# Side-chain preferences at a loop and helix site on FosB

An arginine in a loop of FosB, the metallothiol transferase of Shouchella clausii, is the most distinctive residue of this site. The starting design, an 88-residue helical minibinder, surrounds it with acidic, polar and hydrophobic side chains, and extends along the loop to a neighbouring target helix.

Target sequence: MVNGINHMTFSVSNMDKAVSFYKHVFMEAPLVLGEKTAYFTIGGTWLALNLQPDIDRKEIRQSYTHIAFSIEESQLDAFYTRLLEAGADILPGRKRQVETEGKSIYFRDPDGHLLEVHTGTLAERLAHYEKTAPDMLVNIDEQNKK

Starting binder sequence: SKEIERLEALWIKLNAQFEYAAGRYLHYQELFKIAMAAGDKANQKKYREKMRKYYAQLQALDDKLNAVERRMIEVGGLEYYEEFIEKQ

This is the structural model for those sequences.
């Protein structure tokens, strides 16, 4: 049985640039810093950066695959400011949104990895679906029954 | 109904405003990146201010669009709303 995400690993093209980005944006110093590897704790989760300087990153920049971190709404403006200071590609939002729960900022790191900070929770999303999409299977708390 | 027609017209207007602001935002984001690469501090400040302005507009328009969409679901139902959005 799995107990959660142990770590995330991102391939980066320039270690100094990547470390500077994650340190500034997330206000975390690296726990490990070497020529080819850096480790952070971001929101309590281990993020590893591994150096890979010479790969094509066009497809990474096109993909909607991403990691979302939790953030309080009161911290969104400060987080946005740090993204601007870091020169992040910050996405403008929308594309035929159905009503959403919570707020997000989507952005790309220097190597094009898509990231999100989001104020909502899965429980809130499921409650929303129960109200607005009754034909969709929603199974909250059934796993707690024997 | 007249309420549904009003809501649709309002949604279309707000969405067009959103797309315009998104285009302006992305334009200044590219200019900001060019200014950063050039070490151009004056334009970095100028374009950062433009990006903040348009990002605030995008957030405000998103809030308004969410409110209109919630009202569309209340008046016309979820299936109607999903069909309308899919056609846009």
């Amino acid at each position: 049985m799995v107990n959660g995400i142990n770590h995330m690993t991102f391939s980066v093209s320039n270690m100094d640039k990547a470390v500077s980005f994650y340190k500034h944006v997330f206000m975390e110093a690296p726990l490990v810093l070497g020529e080819k590897t850096a480790y952070f704790t971001i929101g309590g989760t281990w993020l590893a950066l591994n150096l890979q300087p010479d790969i094509d990153r066009k497809e990474i920049r096109q993909s909607y695959t991403h990691i979302a971190f939790s953030i309080e709404e009161s911290q969104l403006d400060a987080f946005y400011t740090r993204l601007l200071e870091a020169g992040a590609d910050i996405l403008p939002g929308r594309k035929r949104q159905v009503e959403t729960e919570g707020k997000s900022i989507y952005f790309r790191d220097p190597d094009g990895h898509l990231l999100e900070v989001h104020t909502g929770t899965l429980a809130e999303r499921l409650a929303h679906y129960e109200k607005t999409a009754p034909d969709m299977l929603v199974n909250i708390d059934e796993q707690n029954k024997k | 109904s007249k309420e549904i027609e009003r809501l649709e017209a309002l949604w279309i207007k707000l969405n067009a405003q959103f797309e315009y602001a998104a285009g302006r935002y992305l334009h200044y984001q590219e200019l900001f990146k060019i200014a950063m690469a050039a070490g151009d501090k004056a334009n970095q400040k100028k374009y950062r201010e433009k990006m903040r302005k348009y990002y605030a507009q995008l957030q405000a328009l998103d809030d308004k669009l969410n409110a209109v969409e919630r009202r569309m679901i209340e008046v016309g139902g979820l299936e109607y709303y999903e069909e309308f959005i899919e056609k846009q």

All structures and outcomes described here are computed rather than measured. Each step makes one or more replacements in the best design so far.

## The arginine loop and the adjoining helix

The first step, E69->W, replaces a binder glutamate that forms a salt bridge with that arginine, target R94. The sequence containing it is predicted to bind more loosely. The tryptophan lies against target Q97, V98 and M136 and hydrogen bonds to the Q97 backbone, but the salt bridge is gone and binder F18 also leaves R94. The added surface apparently cannot repay the loss around the arginine, and E69 stays.

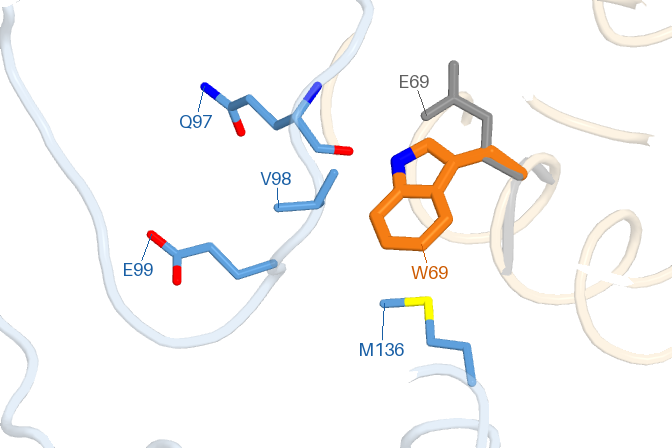
E69->W near target Q97, V98, E99 and M136, with the old binder laid onto the new pose, the old side chain gray, the new one orange and target residues blue. Only one of the repeated predictions is pictured each time, with dashes for its possible hydrogen bonds; some don't hold up in repeat predictions, and the text doesn't count them.

The next step pairs A22->K, at an alanine touching target P92, with R48->M, at an arginine resting on target L84. Relative to the starting design, the pair is expected to bind worse. K22 still touches P92, and M48 covers target L84 and E85. These contacts do not explain the decline, and neither replacement is kept.

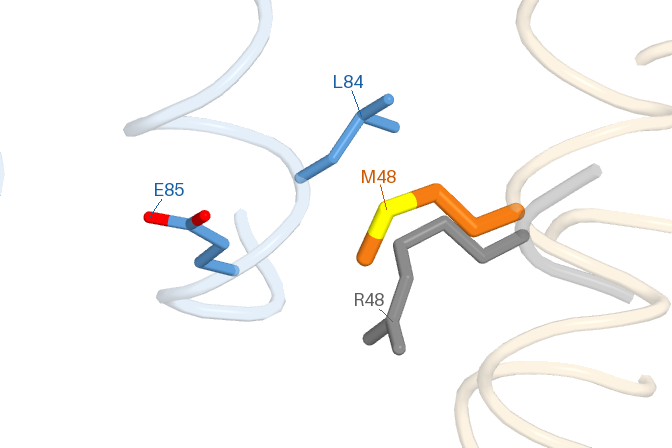
R48->M beside target L84 and E85.

M51->Q changes a methionine in the binder's second helix that also rests on target L84. The predicted outcome is a gain of affinity, and Q51 is carried forward. Glutamine keeps the L84 contact, while binder M36 loses touch with target G87. An amide may suit a partly exposed position better, although no new contact accounts for the gain.

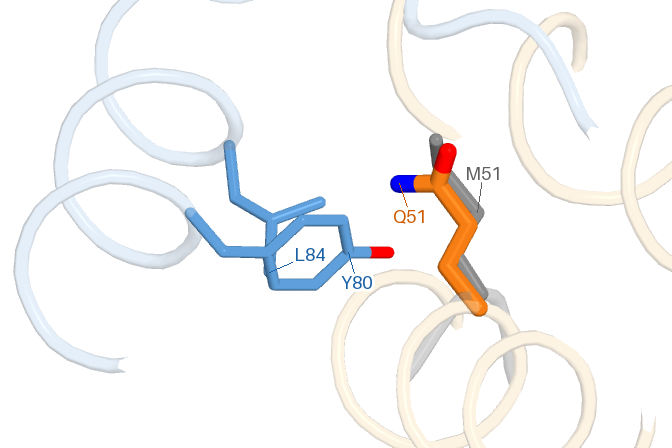
M51->Q beside target Y80 and L84.

## The proline segment and its flanks

A22->D, Y25->H and I85->M enter together. Beforehand, A22 touches target P92, Y25 lies over target I90 and P92 while hydrogen bonding to Y80 and the I90 backbone, and I85 meets target R96. The resulting sequence binds more tightly in the prediction and becomes the best design so far. D22 adds a hydrogen bond to the target G93 backbone, H25 retains only the bond to Y80, and M85 stays on R96. A carboxylate is a natural partner for an exposed backbone amide, which may help, but no replacement can be credited individually.

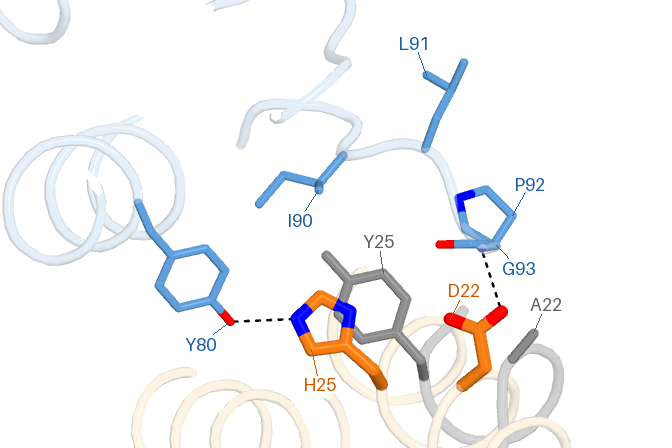
Y25->H and A22->D with target Y80, I90, L91, P92 and G93.

The following step combines Q29->M, R52->L and M85->Y. Binder Q29 contacts target D89 and I90 and hydrogen bonds to the I90 backbone, R52 bonds to target T81, and M85 touches target R96. Relative to the best design so far, the variant is predicted to bind worse and is set aside. M29 and Y85 keep the same neighbours, and L52 sits against target Y80, T81 and L84. Trading the hydrogen bonds at positions 29 and 52 for nonpolar contact is a plausible cause.

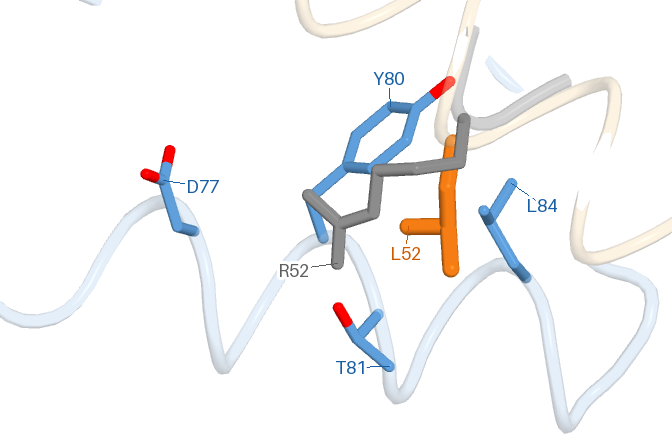
R52->L with target D77, Y80, T81 and L84.

D22->K, R48->M and M85->I alter the binder's contacts with target P92 and G93, L84 and E85, and R96, respectively. The computed outcome is essentially no change in affinity, so the earlier design stands. K22 keeps P92 but loses the G93 bond, M48 keeps its neighbours, and I85 has no stable partner. Binder H25 meanwhile moves its hydrogen bond from target Y80 to the I90 backbone. Either the lost interactions are dispensable or the rearrangement compensates for them.

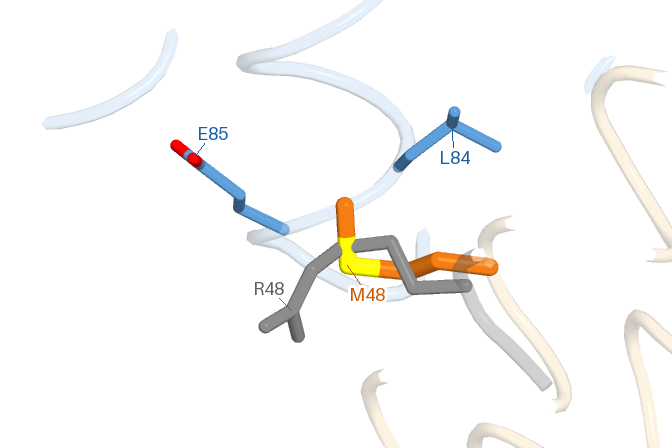
R48->M next to target L84 and E85.

## The target helix and the margins of the site

R52->K and L78->D replace the arginine bonded to target T81 and a leucine in the binder's third helix that touches target T132. The sequence containing them is predicted to bind far more loosely and is discarded. K52 rests on target L84 without the T81 bond, D78 makes no lasting contact, and binder D22 loses its hold on the loop. Lysine may be unable to reproduce arginine's bonding geometry, and aspartate is a poor substitute for a nonpolar contact, but their effects cannot be separated.

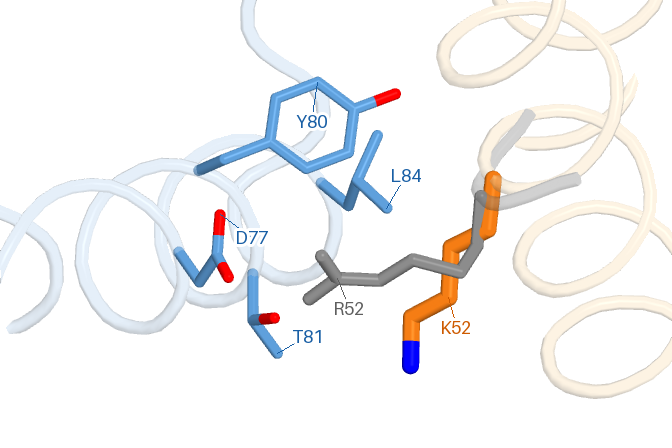
R52->K with target D77, Y80, T81 and L84.

M36->R changes a methionine lying against target A86, at the end of the target helix. Relative to the best design so far, it is expected to bind about the same, and M36 remains. The arginine hydrogen bonds to the A86 backbone, while binder N66 loses its bond to target Q97. A peripheral hydrogen bond competes with water and may bring little net benefit.

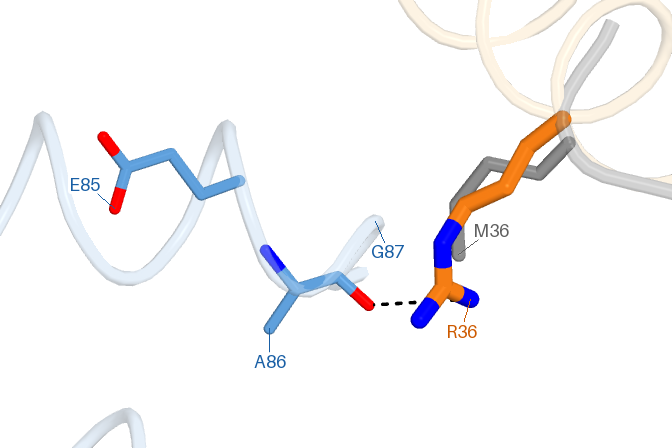
M36->R beside target E85, A86 and G87.

The next step makes F18->D, Q51->F and R52->F. Binder F18 covers target G93 and R94, Q51 touches target L84 and has a backbone hydrogen bond with Y80, and R52 bonds to target T81. The predicted outcome is a large loss of affinity, and none is retained. D18 only grazes R94, while F51 contacts Y80 and L84, and F52 contacts Y80 and T81, without the former hydrogen bonds. The result suggests that a nearby acid cannot replace aromatic cover on the loop, that the helix prefers polar partners here, or both.

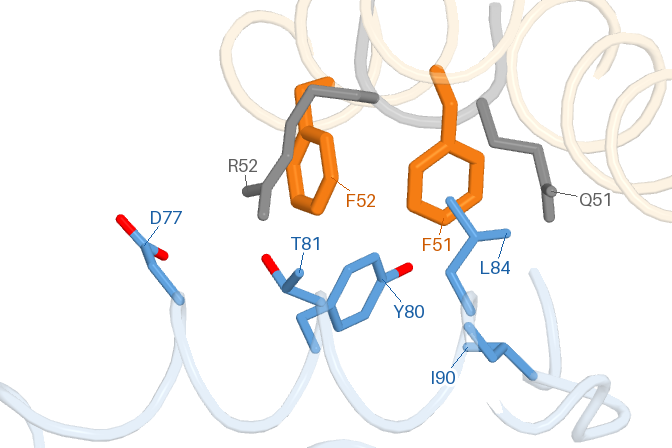
R52->F and Q51->F with target D77, Y80, T81, L84 and I90.

## The exposed backbone and the end of the helix

D22->V, Q29->S and N66->S replace binder residues that hydrogen bond to the target's G93 backbone, its I90 backbone, and its R94 and Q97, respectively. This sequence binds far more loosely in the model and is dropped. The pose shifts, with V22 merely touching target P92, S29 lacking a stable partner, and S66 bonding only to R94. Serine is probably too short to reach as the amides do, and removing several anchors together may let the binder slide.

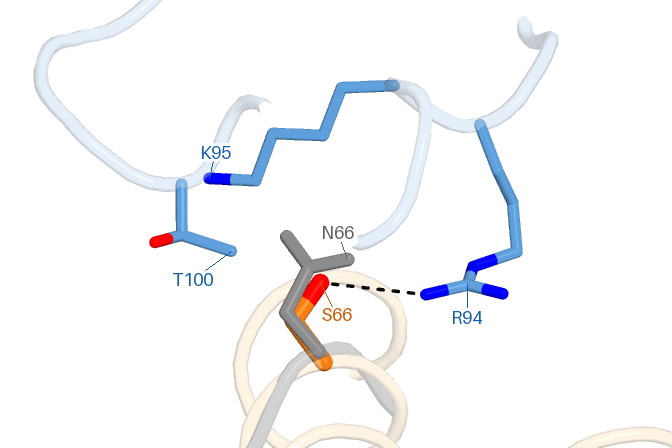
N66->S near target R94, K95 and T100, with the old binder laid onto the new pose.

K2->E changes a lysine with no persistent target contact, and the accompanying F32->N replaces a ring lying on target L84 and G87. Relative to the best design so far, the pair is predicted to bind better, and both are carried forward. N32 hydrogen bonds to the L84 backbone, and binder K33 and M36 now reach G87. A small amide plausibly satisfies a free carbonyl near the helix end. E2 still has no partner, although an effect of its charge cannot be excluded.

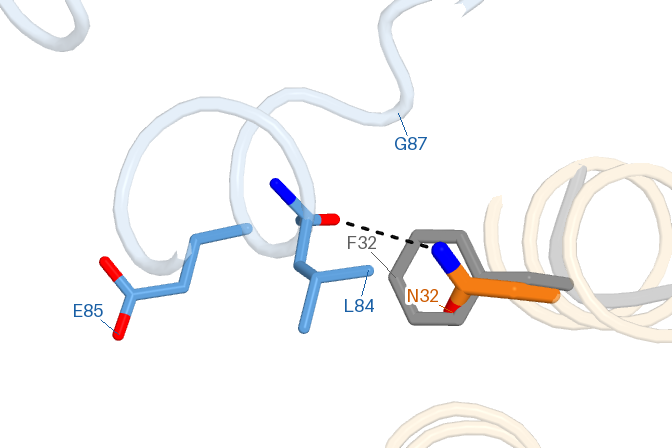
F32->N beside target L84, E85 and G87.

N32->Y, R70->H and L78->D then replace the asparagine bonded to target L84, an arginine against target Q97, and the leucine now touching target T132 and P134. The computed outcome is a large loss of affinity, so the design is unchanged. Y32 spreads over target L84, E85 and G87 and bonds to the E85 backbone, H70 bonds to the target V98 backbone, and D78 is again disengaged. L78->D has now accompanied a steep decline twice, which implicates it without isolating it.

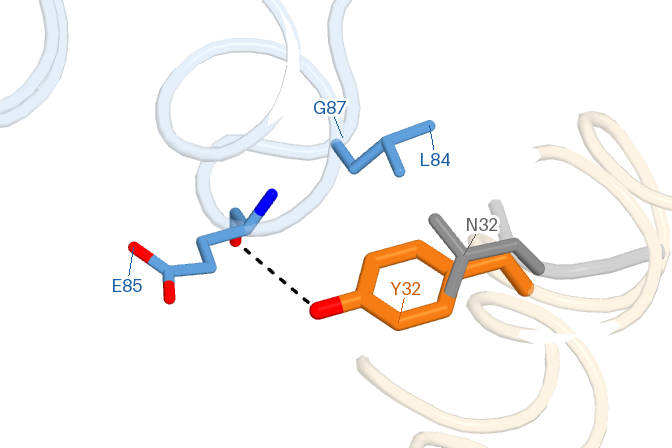
N32->Y beside target L84, E85 and G87.

## Around the target's tyrosine and arginine

Y55->L and N66->Y replace a binder tyrosine resting on target Y80 and the asparagine bonded to target R94. The sequence containing them is predicted to bind more loosely and is not kept. L55 touches target Y80 and L84, while Y66 leaves R94 to lie along target R96, Q97 and V98 and bond to E101. As with E69->W, wider contact may fail to make up for abandoning the arginine, though position 55 could also contribute.

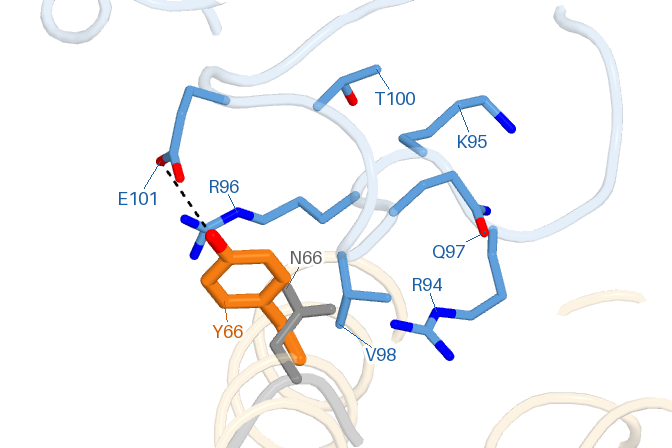
N66->Y with target R94, K95, R96, Q97, V98, T100 and E101.

H25->F, M36->R and R48->M are made together. Binder H25 bonds to target Y80 and touches I90, M36 lies on target A86 and G87, and R48 meets target E85. Relative to the best design so far, this variant is expected to bind much worse and is rejected. F25 covers target I90 and P92 without a hydrogen bond, R36 bonds to the E85 and A86 backbone, and M48 touches target L84 and E85. Binder N32 also loses its bond to L84. Because M36->R was neutral alone, H25->F is a likelier cause, but R48->M or interference with the newer N32 may contribute.

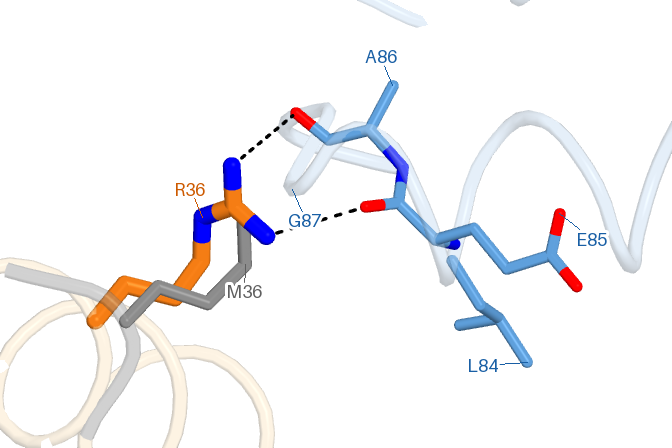
M36->R with target L84, E85, A86 and G87.

## The interface as a whole

The best design overall carries K2->E, A22->D, Y25->H, F32->N, M51->Q and I85->M. It is predicted to bind far better than the starting design, and its interface is modelled with confidence.

Final binder sequence: SEEIERLEALWIKLNAQFEYADGRHLHYQELNKIAMAAGDKANQKKYREKQRKYYAQLQALDDKLNAVERRMIEVGGLEYYEEFMEKQ

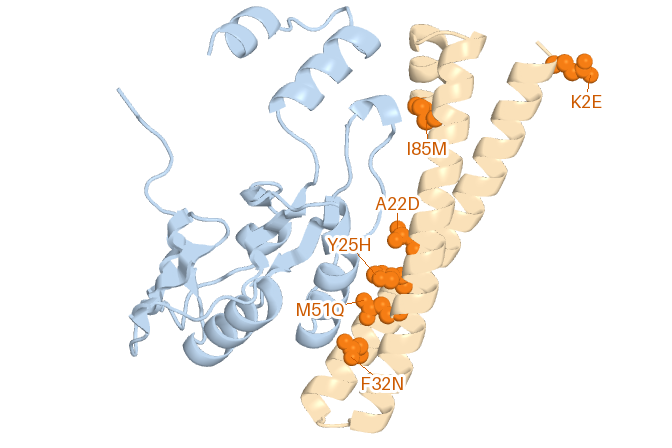
The final complex, with the target pale blue, the binder pale orange and side chains that differ from the start shown as orange spheres.

The predictions favor a binder that keeps target R94 enclosed, with acids at binder positions 62 and 69, an asparagine at 66, and hydrophobic cover from F18 and L65. Along the target's exposed backbone they favor polar side chains of suitable reach: binder Q29 for target I90, N32 for L84 and, less critically, D22 for G93. The face formed by target Y80, T81 and L84 is best matched by binder H25, Q51, R52 and Y55, while a leucine at binder position 78 suits target T132 and P134.

The predictions argue against exchanging a polar partner of R94 for a bulky ring, shortening the amides at binder positions 29 and 66, placing aspartate at 78, or substituting phenylalanine at 25, 51 or 52. Most of these cautions rest on combined replacements, but together they favor preserving well-placed polar contacts over simply covering more of the target.